The target is a TrmB family transcriptional regulator from Halanaeroarchaeum, possibly just one domain of it. The site in question was a mostly helical surface with adjoining loops, mixing hydrophobic and charged side chains.

Target sequence: MEPSIRTFGYPPMSPGQLLEKVFDLSGEEERLYEWMLTQEEPIIPDDVVEFLGCSSSSAYRYIDTLENRGLIVEKAVYRSKQLRSGYVATPPEEVSDALEDWIDRRYELCQEAIENRTFANEIECNAD

Starting design, a 74-residue minibinder with two main helices: SDGYYGESFMELVRIWKLVYYAEQILARIQFLLDAMDAGDPDFTITEEERDELLAMAQEALDKAGARMEARRRR

Backbone model:
Amino acid sequence: MEPSIRTFGYPPMSPGQLLEKVFDLSGEEERLYEWMLTQEEPIIPDDVVEFLGCSSSSAYRYIDTLENRGLIVEKAVYRSKQLRSGYVATPPEEVSDALEDWIDRRYELCQEAIENRTFANEIECNAD
Amino acid sequence: SDGYYGESFMELVRIWKLVYYAEQILARIQFLLDAMDAGDPDFTITEEERDELLAMAQEALDKAGARMEARRRR
Repeated sequence: MEPSIRTFGYPPMSPGQLLEKVFDLSGEEERLYEWMLTQEEPIIPDDVVEFLGCSSSSAYRYIDTLENRGLIVEKAVYRSKQLRSGYVATPPEEVSDALEDWIDRRYELCQEAIENRTFANEIECNAD
Repeated sequence: SDGYYGESFMELVRIWKLVYYAEQILARIQFLLDAMDAGDPDFTITEEERDELLAMAQEALDKAGARMEARRRR
């Protein structure tokens, strides 16, 4: 969907589809994140392989993407008598707070740029 | 869907989309102005086109601001 003021909020989208847009996630990454929100224990890459039916290399890649977006965080877990790097979903309240802070900051920058009739070089099309 | 990504989150994303849209317009204007200053004849913008794009960006920001204000009252 091409971004425009006329298409925002139409058609209706699920929270999962909105997470894909905001955080630039694939459908599999979005599915993984939502599944991790329901998990009480840290998960390891083996769990991702089982849940998605993907390769081990894909599981590591999906985890890396979610971690880079701040949607999951590392938490040590014991598996098979070994201390492993596990992952837990970042609490949704923290994700929402971060999004709100980002919105406030970008809103101020955009408003300032319009008012000064100068487009700041710090407003980048490819900013994450 | 899960309860922690309900209507409150949906509203944040709607606001995000408006701000992101405005930001993209402003970045495009800046790109064209920089290209014109560098003398690139392939990338130009008239004063009328610039003003139209600025108005679109301002409209999106006005809508975002109104929604941000309404959200703060909750």

Nothing here was measured: the structures were predicted, and every binding outcome was inferred from them. Each variant was made from the best design so far, the incumbent, and compared with it.

## Variant 1: Ala27 to Asn

With Ala27 changed to Asn in its first helix, the binder was predicted to perform like the incumbent. Neither side chain made steady contact with the target, so the new amide had no evident partner. Binder Tyr5 lost its packing on target Pro15 at no apparent cost. Ala stayed.

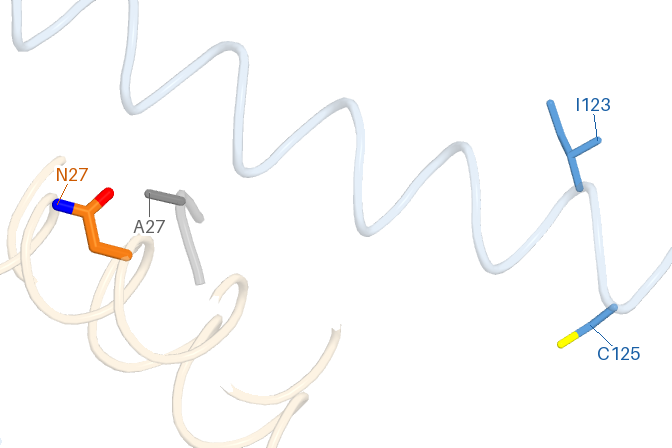
Ala27 to Asn near target Ile123 and Cys125, with the old side chain gray, the new one orange and target residues blue. In every panel, a dashed line is a polar contact in that particular model; some don't hold up in repeat predictions, and the text doesn't count them.

## Variant 2: Tyr5 to Ile

The Tyr5 to Ile variant engaged the target less strongly in the prediction and was dropped. From the binder's opening loop, Tyr5 had packed on target Pro15, Leu19, Tyr33, Leu37 and Pro92 and hydrogen bonded to Tyr33. Ile, shorter and without a hydroxyl, kept no steady contact, probably because it could not span that patch. The pose shifted, and binder Phe9 and Met10 lost target Leu19 and Leu18, respectively.

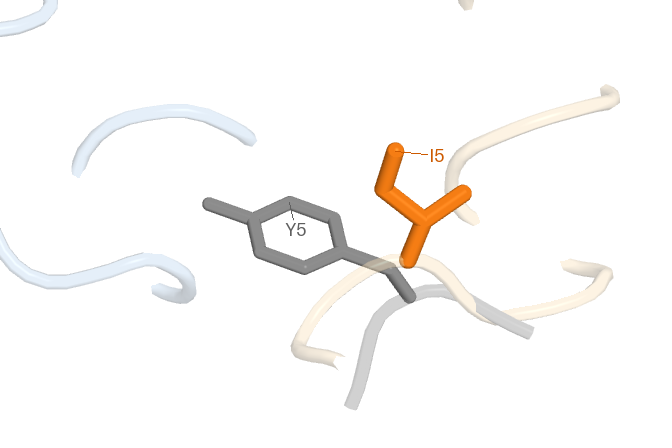
Tyr5 to Ile, with the old binder laid onto the new pose and no target residue close enough to draw.

## Variant 3: Ala60 to Gln

Changing Ala60 to Gln was expected to leave binding comparable. This position in the binder's second helix had no steady target contact before or after, so the longer polar side chain seemed to add nothing. The incumbent stood.

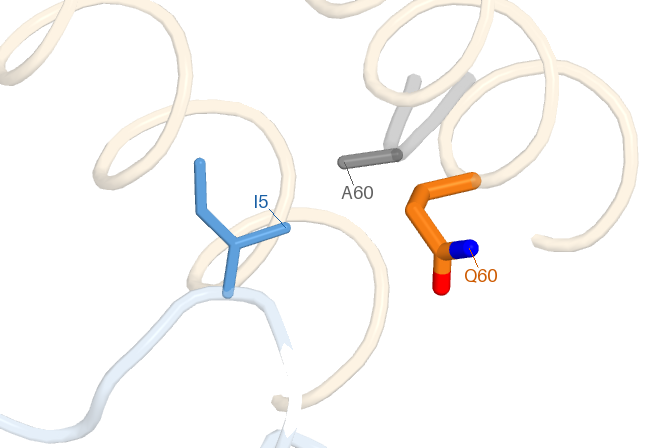
Ala60 to Gln, shown with target Ile5.

## Variant 4: Glu23 to Trp, Ile29 to Gln

Glu23 to Trp with Ile29 to Gln was judged, by prediction, a far worse binder and was discarded. In the binder's first helix, Glu23 had formed a salt bridge with target Arg106 and packed on Cys110, while Ile29 had no steady target contact. The variant could not be placed reliably on the target. Replacing the acid with a bulky neutral ring was a plausible cause, but Gln29 might also have disturbed the binder's own packing.

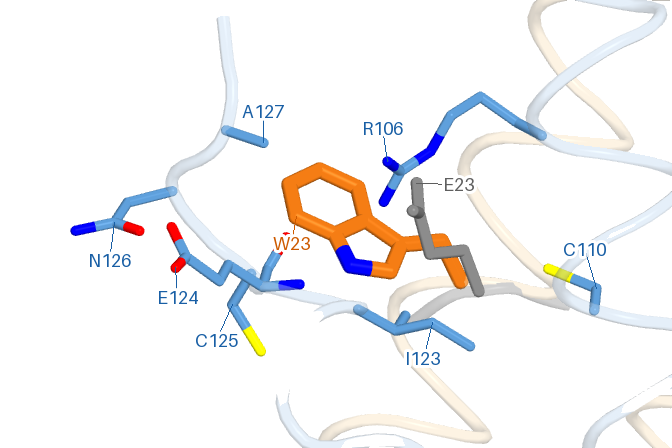
Glu23 to Trp, laid onto the earlier design's pose beside target Arg106, Cys110 and Ile123 through Ala127.

## Variant 5: Tyr4 to Ile, Met68 to Phe

Given Tyr4 to Ile and Met68 to Phe, the modelled binder did about as well as the incumbent. In the loop, Ile4 kept target Pro92 but lost Tyr's packing and backbone hydrogen bond at Leu37. In the second helix, Phe68 retained target Asp104 and Tyr107 and added Ile103.

The pose shifted: binder Tyr5 lost some contacts, while Phe9, Val13 and Trp16 gained others. Gains and losses may have cancelled, and neither change was kept.

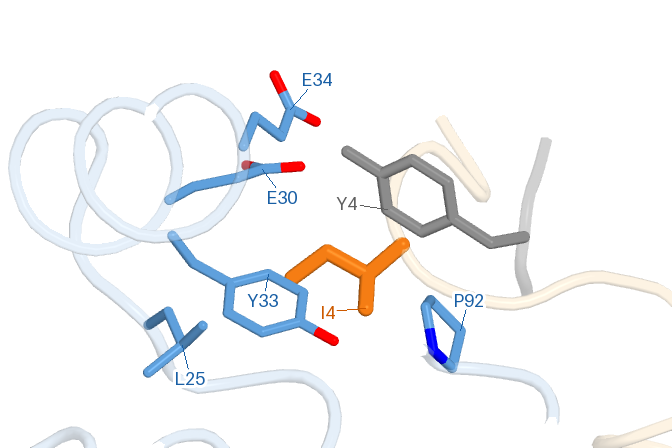
Tyr4 to Ile near target Tyr33, Glu34 and Pro92, with the old binder laid onto the new pose.

## Variant 6: Leu18 to Ala

The Leu18 to Ala variant was predicted to engage the target about as strongly as the incumbent. Leu, in the binder's first helix, had rested against target Phe8, which Ala only grazed. Binder Tyr5 again lost target Pro15. The Phe8 contact apparently contributed little here, though Leu remained.

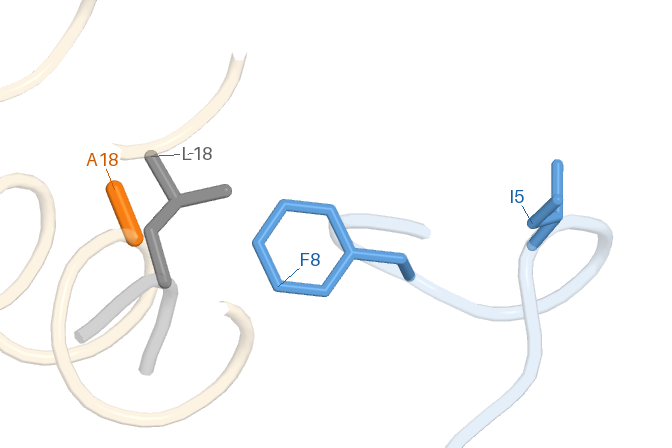
Leu18 to Ala, shown with target Ile5 and Phe8.

## Variant 7: Gln30 to Asp, Lys63 to Arg

With Gln30 changed to Asp and Lys63 to Arg, predicted binding was comparable. Gln30, in the first helix, had no steady partner, whereas Asp formed a salt bridge with target Arg117, on which binder Leu26 also began to pack. Position 63 made no steady contact either way. An exposed salt bridge competes with water, which might explain the lack of benefit. The pair was left behind.

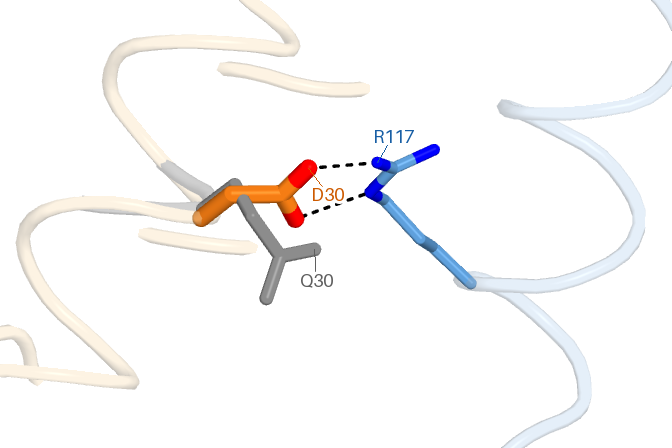
Gln30 to Asp beside target Arg117, with the old binder laid onto the new pose.

## Variant 8: Tyr20 to Gln, Leu26 to Ile

Tyr20 to Gln with Leu26 to Ile, both in the first helix, came out as probably neutral in the prediction. Gln lost only Tyr's faint contact with target Trp102. Ile kept Leu's packing on target Cys110 and Ile114 and added Ala113, suggesting that either aliphatic shape suited this patch. Binder Arg72 gained a salt bridge to target Glu100, while binder Gln58 came off Ile114. Neither change went forward.

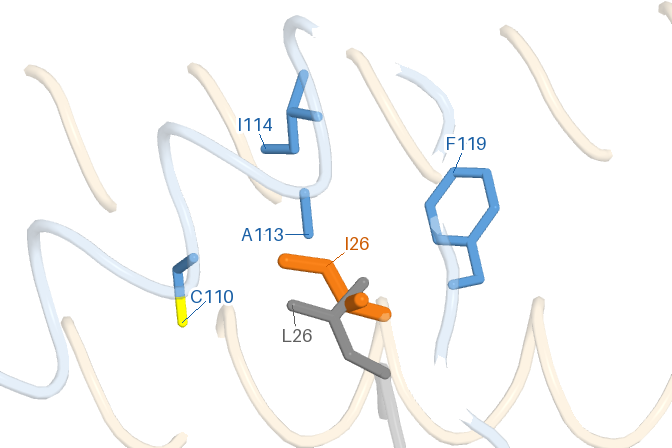
Leu26 to Ile among target Cys110, Ala113, Ile114 and Phe119.

## Variant 9: Val13 to Gly, Ile15 to Leu

Carrying Val13 to Gly and Ile15 to Leu in its first helix, the binder was computed to match the incumbent, which stayed. Leu15 packed on target Ile103 as Ile had. Gly13 all but lost target Leu18, and binder Met10 left it too, but binder Phe9 picked it up, perhaps compensating. Binder Tyr5 switched its hydrogen bond from target Tyr33 to Glu34.

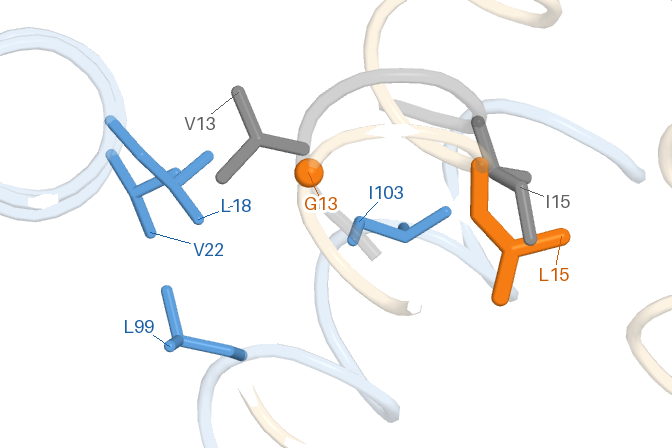
Val13 to Gly and Ile15 to Leu, with target Leu18, Val22, Leu99 and Ile103.

## Variant 10: Glu23 to Asp, Ala27 to Asn

The variant with Glu23 to Asp and Ala27 to Asn held the target about as strongly as the incumbent in the model, and was not adopted. Asp23 preserved both the salt bridge to target Arg106 and the packing on Cys110, while Asn27 again had no steady partner. Alongside variant 4, this suggested that charge mattered more than exact length at position 23.

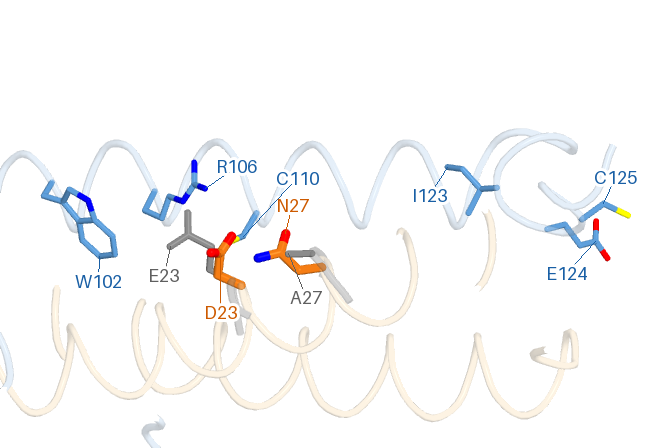
Glu23 to Asp and Ala27 to Asn, with target residues including Trp102, Arg106 and Cys110.

## Variant 11: Phe9 to Leu, Gln58 to Asp

Changing Phe9 to Leu and Gln58 to Asp was expected to make binding far poorer, so both were rejected. Phe9, in the first helix, had packed on target Leu19 and Leu99. Gln58, in the second, had hydrogen bonded to target Gln111 and packed on Ile114. No trustworthy pose emerged for the variant. Leu might have underfilled the hydrophobic patch, or the shorter, charged Asp might have suited its neighbors poorly; the two effects could not be separated.

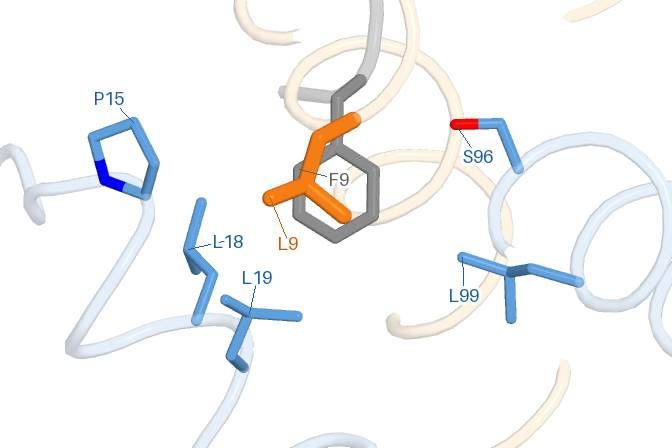
Phe9 to Leu, laid onto the earlier design's pose among target Pro15, Leu18, Leu19, Ser96 and Leu99.

## Variant 12: Glu49 to Asp

Glu49 to Asp was marked as a better predicted binder and became the incumbent. Glu, in the second helix, had made no steady target contact, and Asp merely brushed target Ile5. Those contacts did not explain the gain.

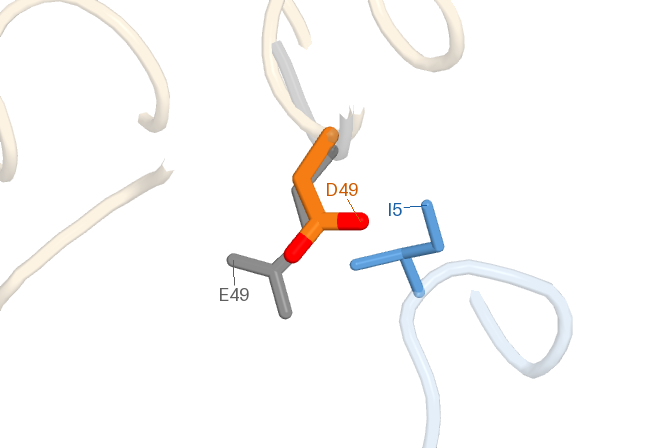
Glu49 to Asp near target Ile5, with the old binder laid onto the new pose.

## Variant 13: Trp16 to Phe, Met68 to Lys

With Trp16 to Phe and Met68 to Lys, the binder was predicted to fall far short of the incumbent. In the Asp49 incumbent, binder Trp16 lay in the first helix against target Met13, Leu18, Trp102, Ile103 and Arg106. The variant took a different pose, with Phe16 on target Leu19, Phe23 and Leu99, and Lys68 lacking Met's contacts with target Asp104 and Tyr107. Losing the ring's polar group or putting charge at a packing position could each have contributed. Both changes were discarded.

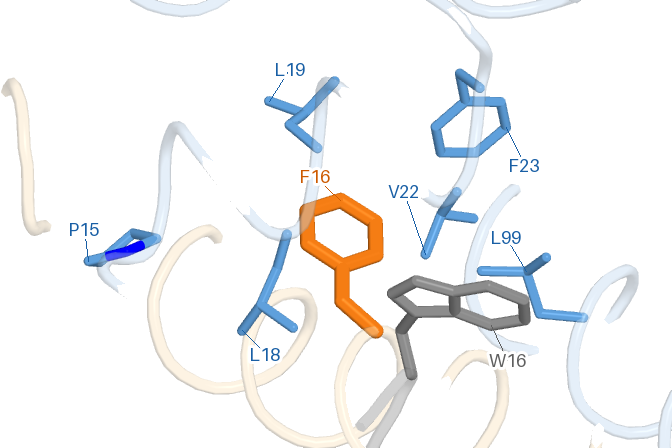
Trp16 to Phe near target Leu19, Phe23 and Leu99, with the old binder laid onto the new pose.

## Variant 14: Lys17 to Gln

The Lys17 to Gln variant was modelled as engaging the target about as strongly as the incumbent. In the first helix, Lys had packed on target Met13, whereas Gln hydrogen bonded to its backbone. Binder Gln30 also reached target Ala120. The exchange looked roughly even, and the incumbent stood.

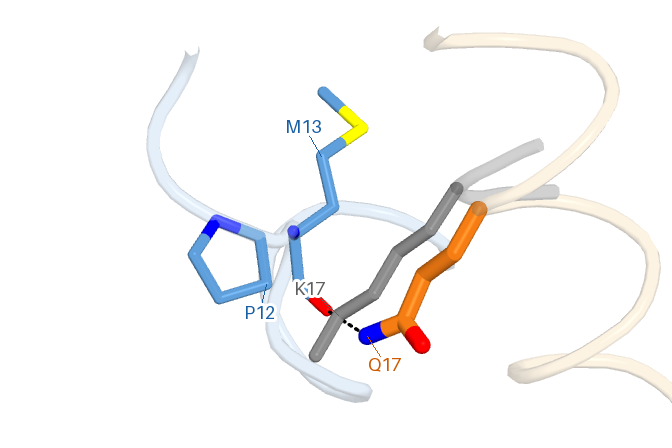
Lys17 to Gln beside target Pro12 and Met13.

## Variant 15: Trp16 to Tyr, Lys17 to Gln

When Trp16 was changed to Tyr and Lys17 to Gln, predicted binding improved, and both were carried forward. Tyr16 kept all of Trp's partners and added target Lys21, which binder Tyr20 also reached. Gln17 packed on target Met13 and hydrogen bonded to the backbone of Pro11.

Since Gln17 alone had been neutral, the gain probably came from Tyr16 or its pairing with Gln17. An aromatic ring with a polar tip plausibly suited this hydrophobic patch bordered by basic residues.

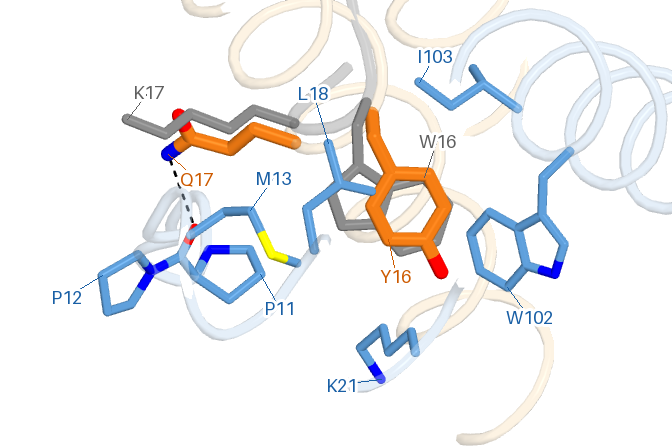
Trp16 to Tyr and Lys17 to Gln, with target residues including Pro11, Met13, Lys21 and Trp102.

## Variant 16: Gly6 to Ser, Arg50 to Ile

Gly6 to Ser with Arg50 to Ile earned a prediction of better binding, and both were kept. In the loop, Ser6 lost Gly's backbone hydrogen bond to target Glu93. In the second helix, Ile50 lightly touched target Arg117 and Phe119, where Arg had made no steady contact. Binder Asp51 gained a salt bridge to target Arg117, and binder Leu54 packed on Ile114 and Arg117. Removing a positive charge near Arg117 may have let the helix settle closer, but neither change was tested alone.

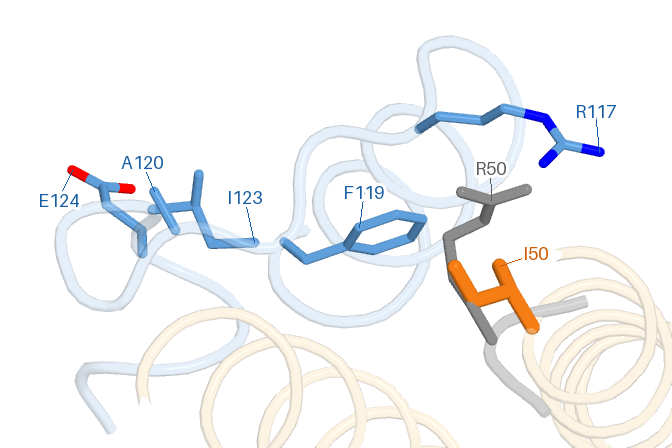
Arg50 to Ile near target Arg117, Phe119 and Ala120.

## The resulting design

The best design overall combined Gly6 to Ser, Trp16 to Tyr, Lys17 to Gln, Glu49 to Asp and Arg50 to Ile. It was predicted to bind far better than the start, with a confidently modelled interface.

Final sequence: SDGYYSESFMELVRIYQLVYYAEQILARIQFLLDAMDAGDPDFTITEEDIDELLAMAQEALDKAGARMEARRRR

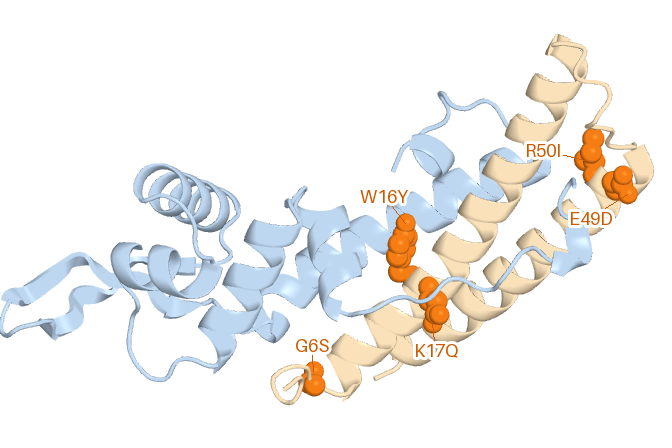
The whole final complex, with the target pale blue, the binder pale orange and side chains that differ from the start as orange spheres.

## What this target wants from a binder

The predictions favored aromatic side chains at binder positions 5, 9 and 16: Tyr5 across target Pro15, Leu19 and Pro92, Phe9 against Leu19 and Leu99, and Tyr16 among Met13, Lys21 and Trp102, with Gln17 bonding to the nearby loop. Tyr5 had the clearest support, having been changed alone. Aliphatic residues at binder positions 26, 54 and 61 covered target Ile114, and Met or Phe at 68 suited target Tyr107.

Among polar contacts, the models favored an acid at binder position 23 facing target Arg106, and retained binder Gln58 opposite Gln111. Binder Glu47 and Asp51 paired with target Arg117, and binder Arg71 and Arg72 with target Glu100 and Asp104, though those binder positions were never varied. Asp49 was preferred for reasons that remained unclear.

The predictions argued against Ile at binder position 5, and against three combinations: Trp23 with Gln29, Leu9 with Asp58, and Phe16 with Lys68. Polar replacements at positions 27 and 60, which had no steady target contact, brought no predicted benefit.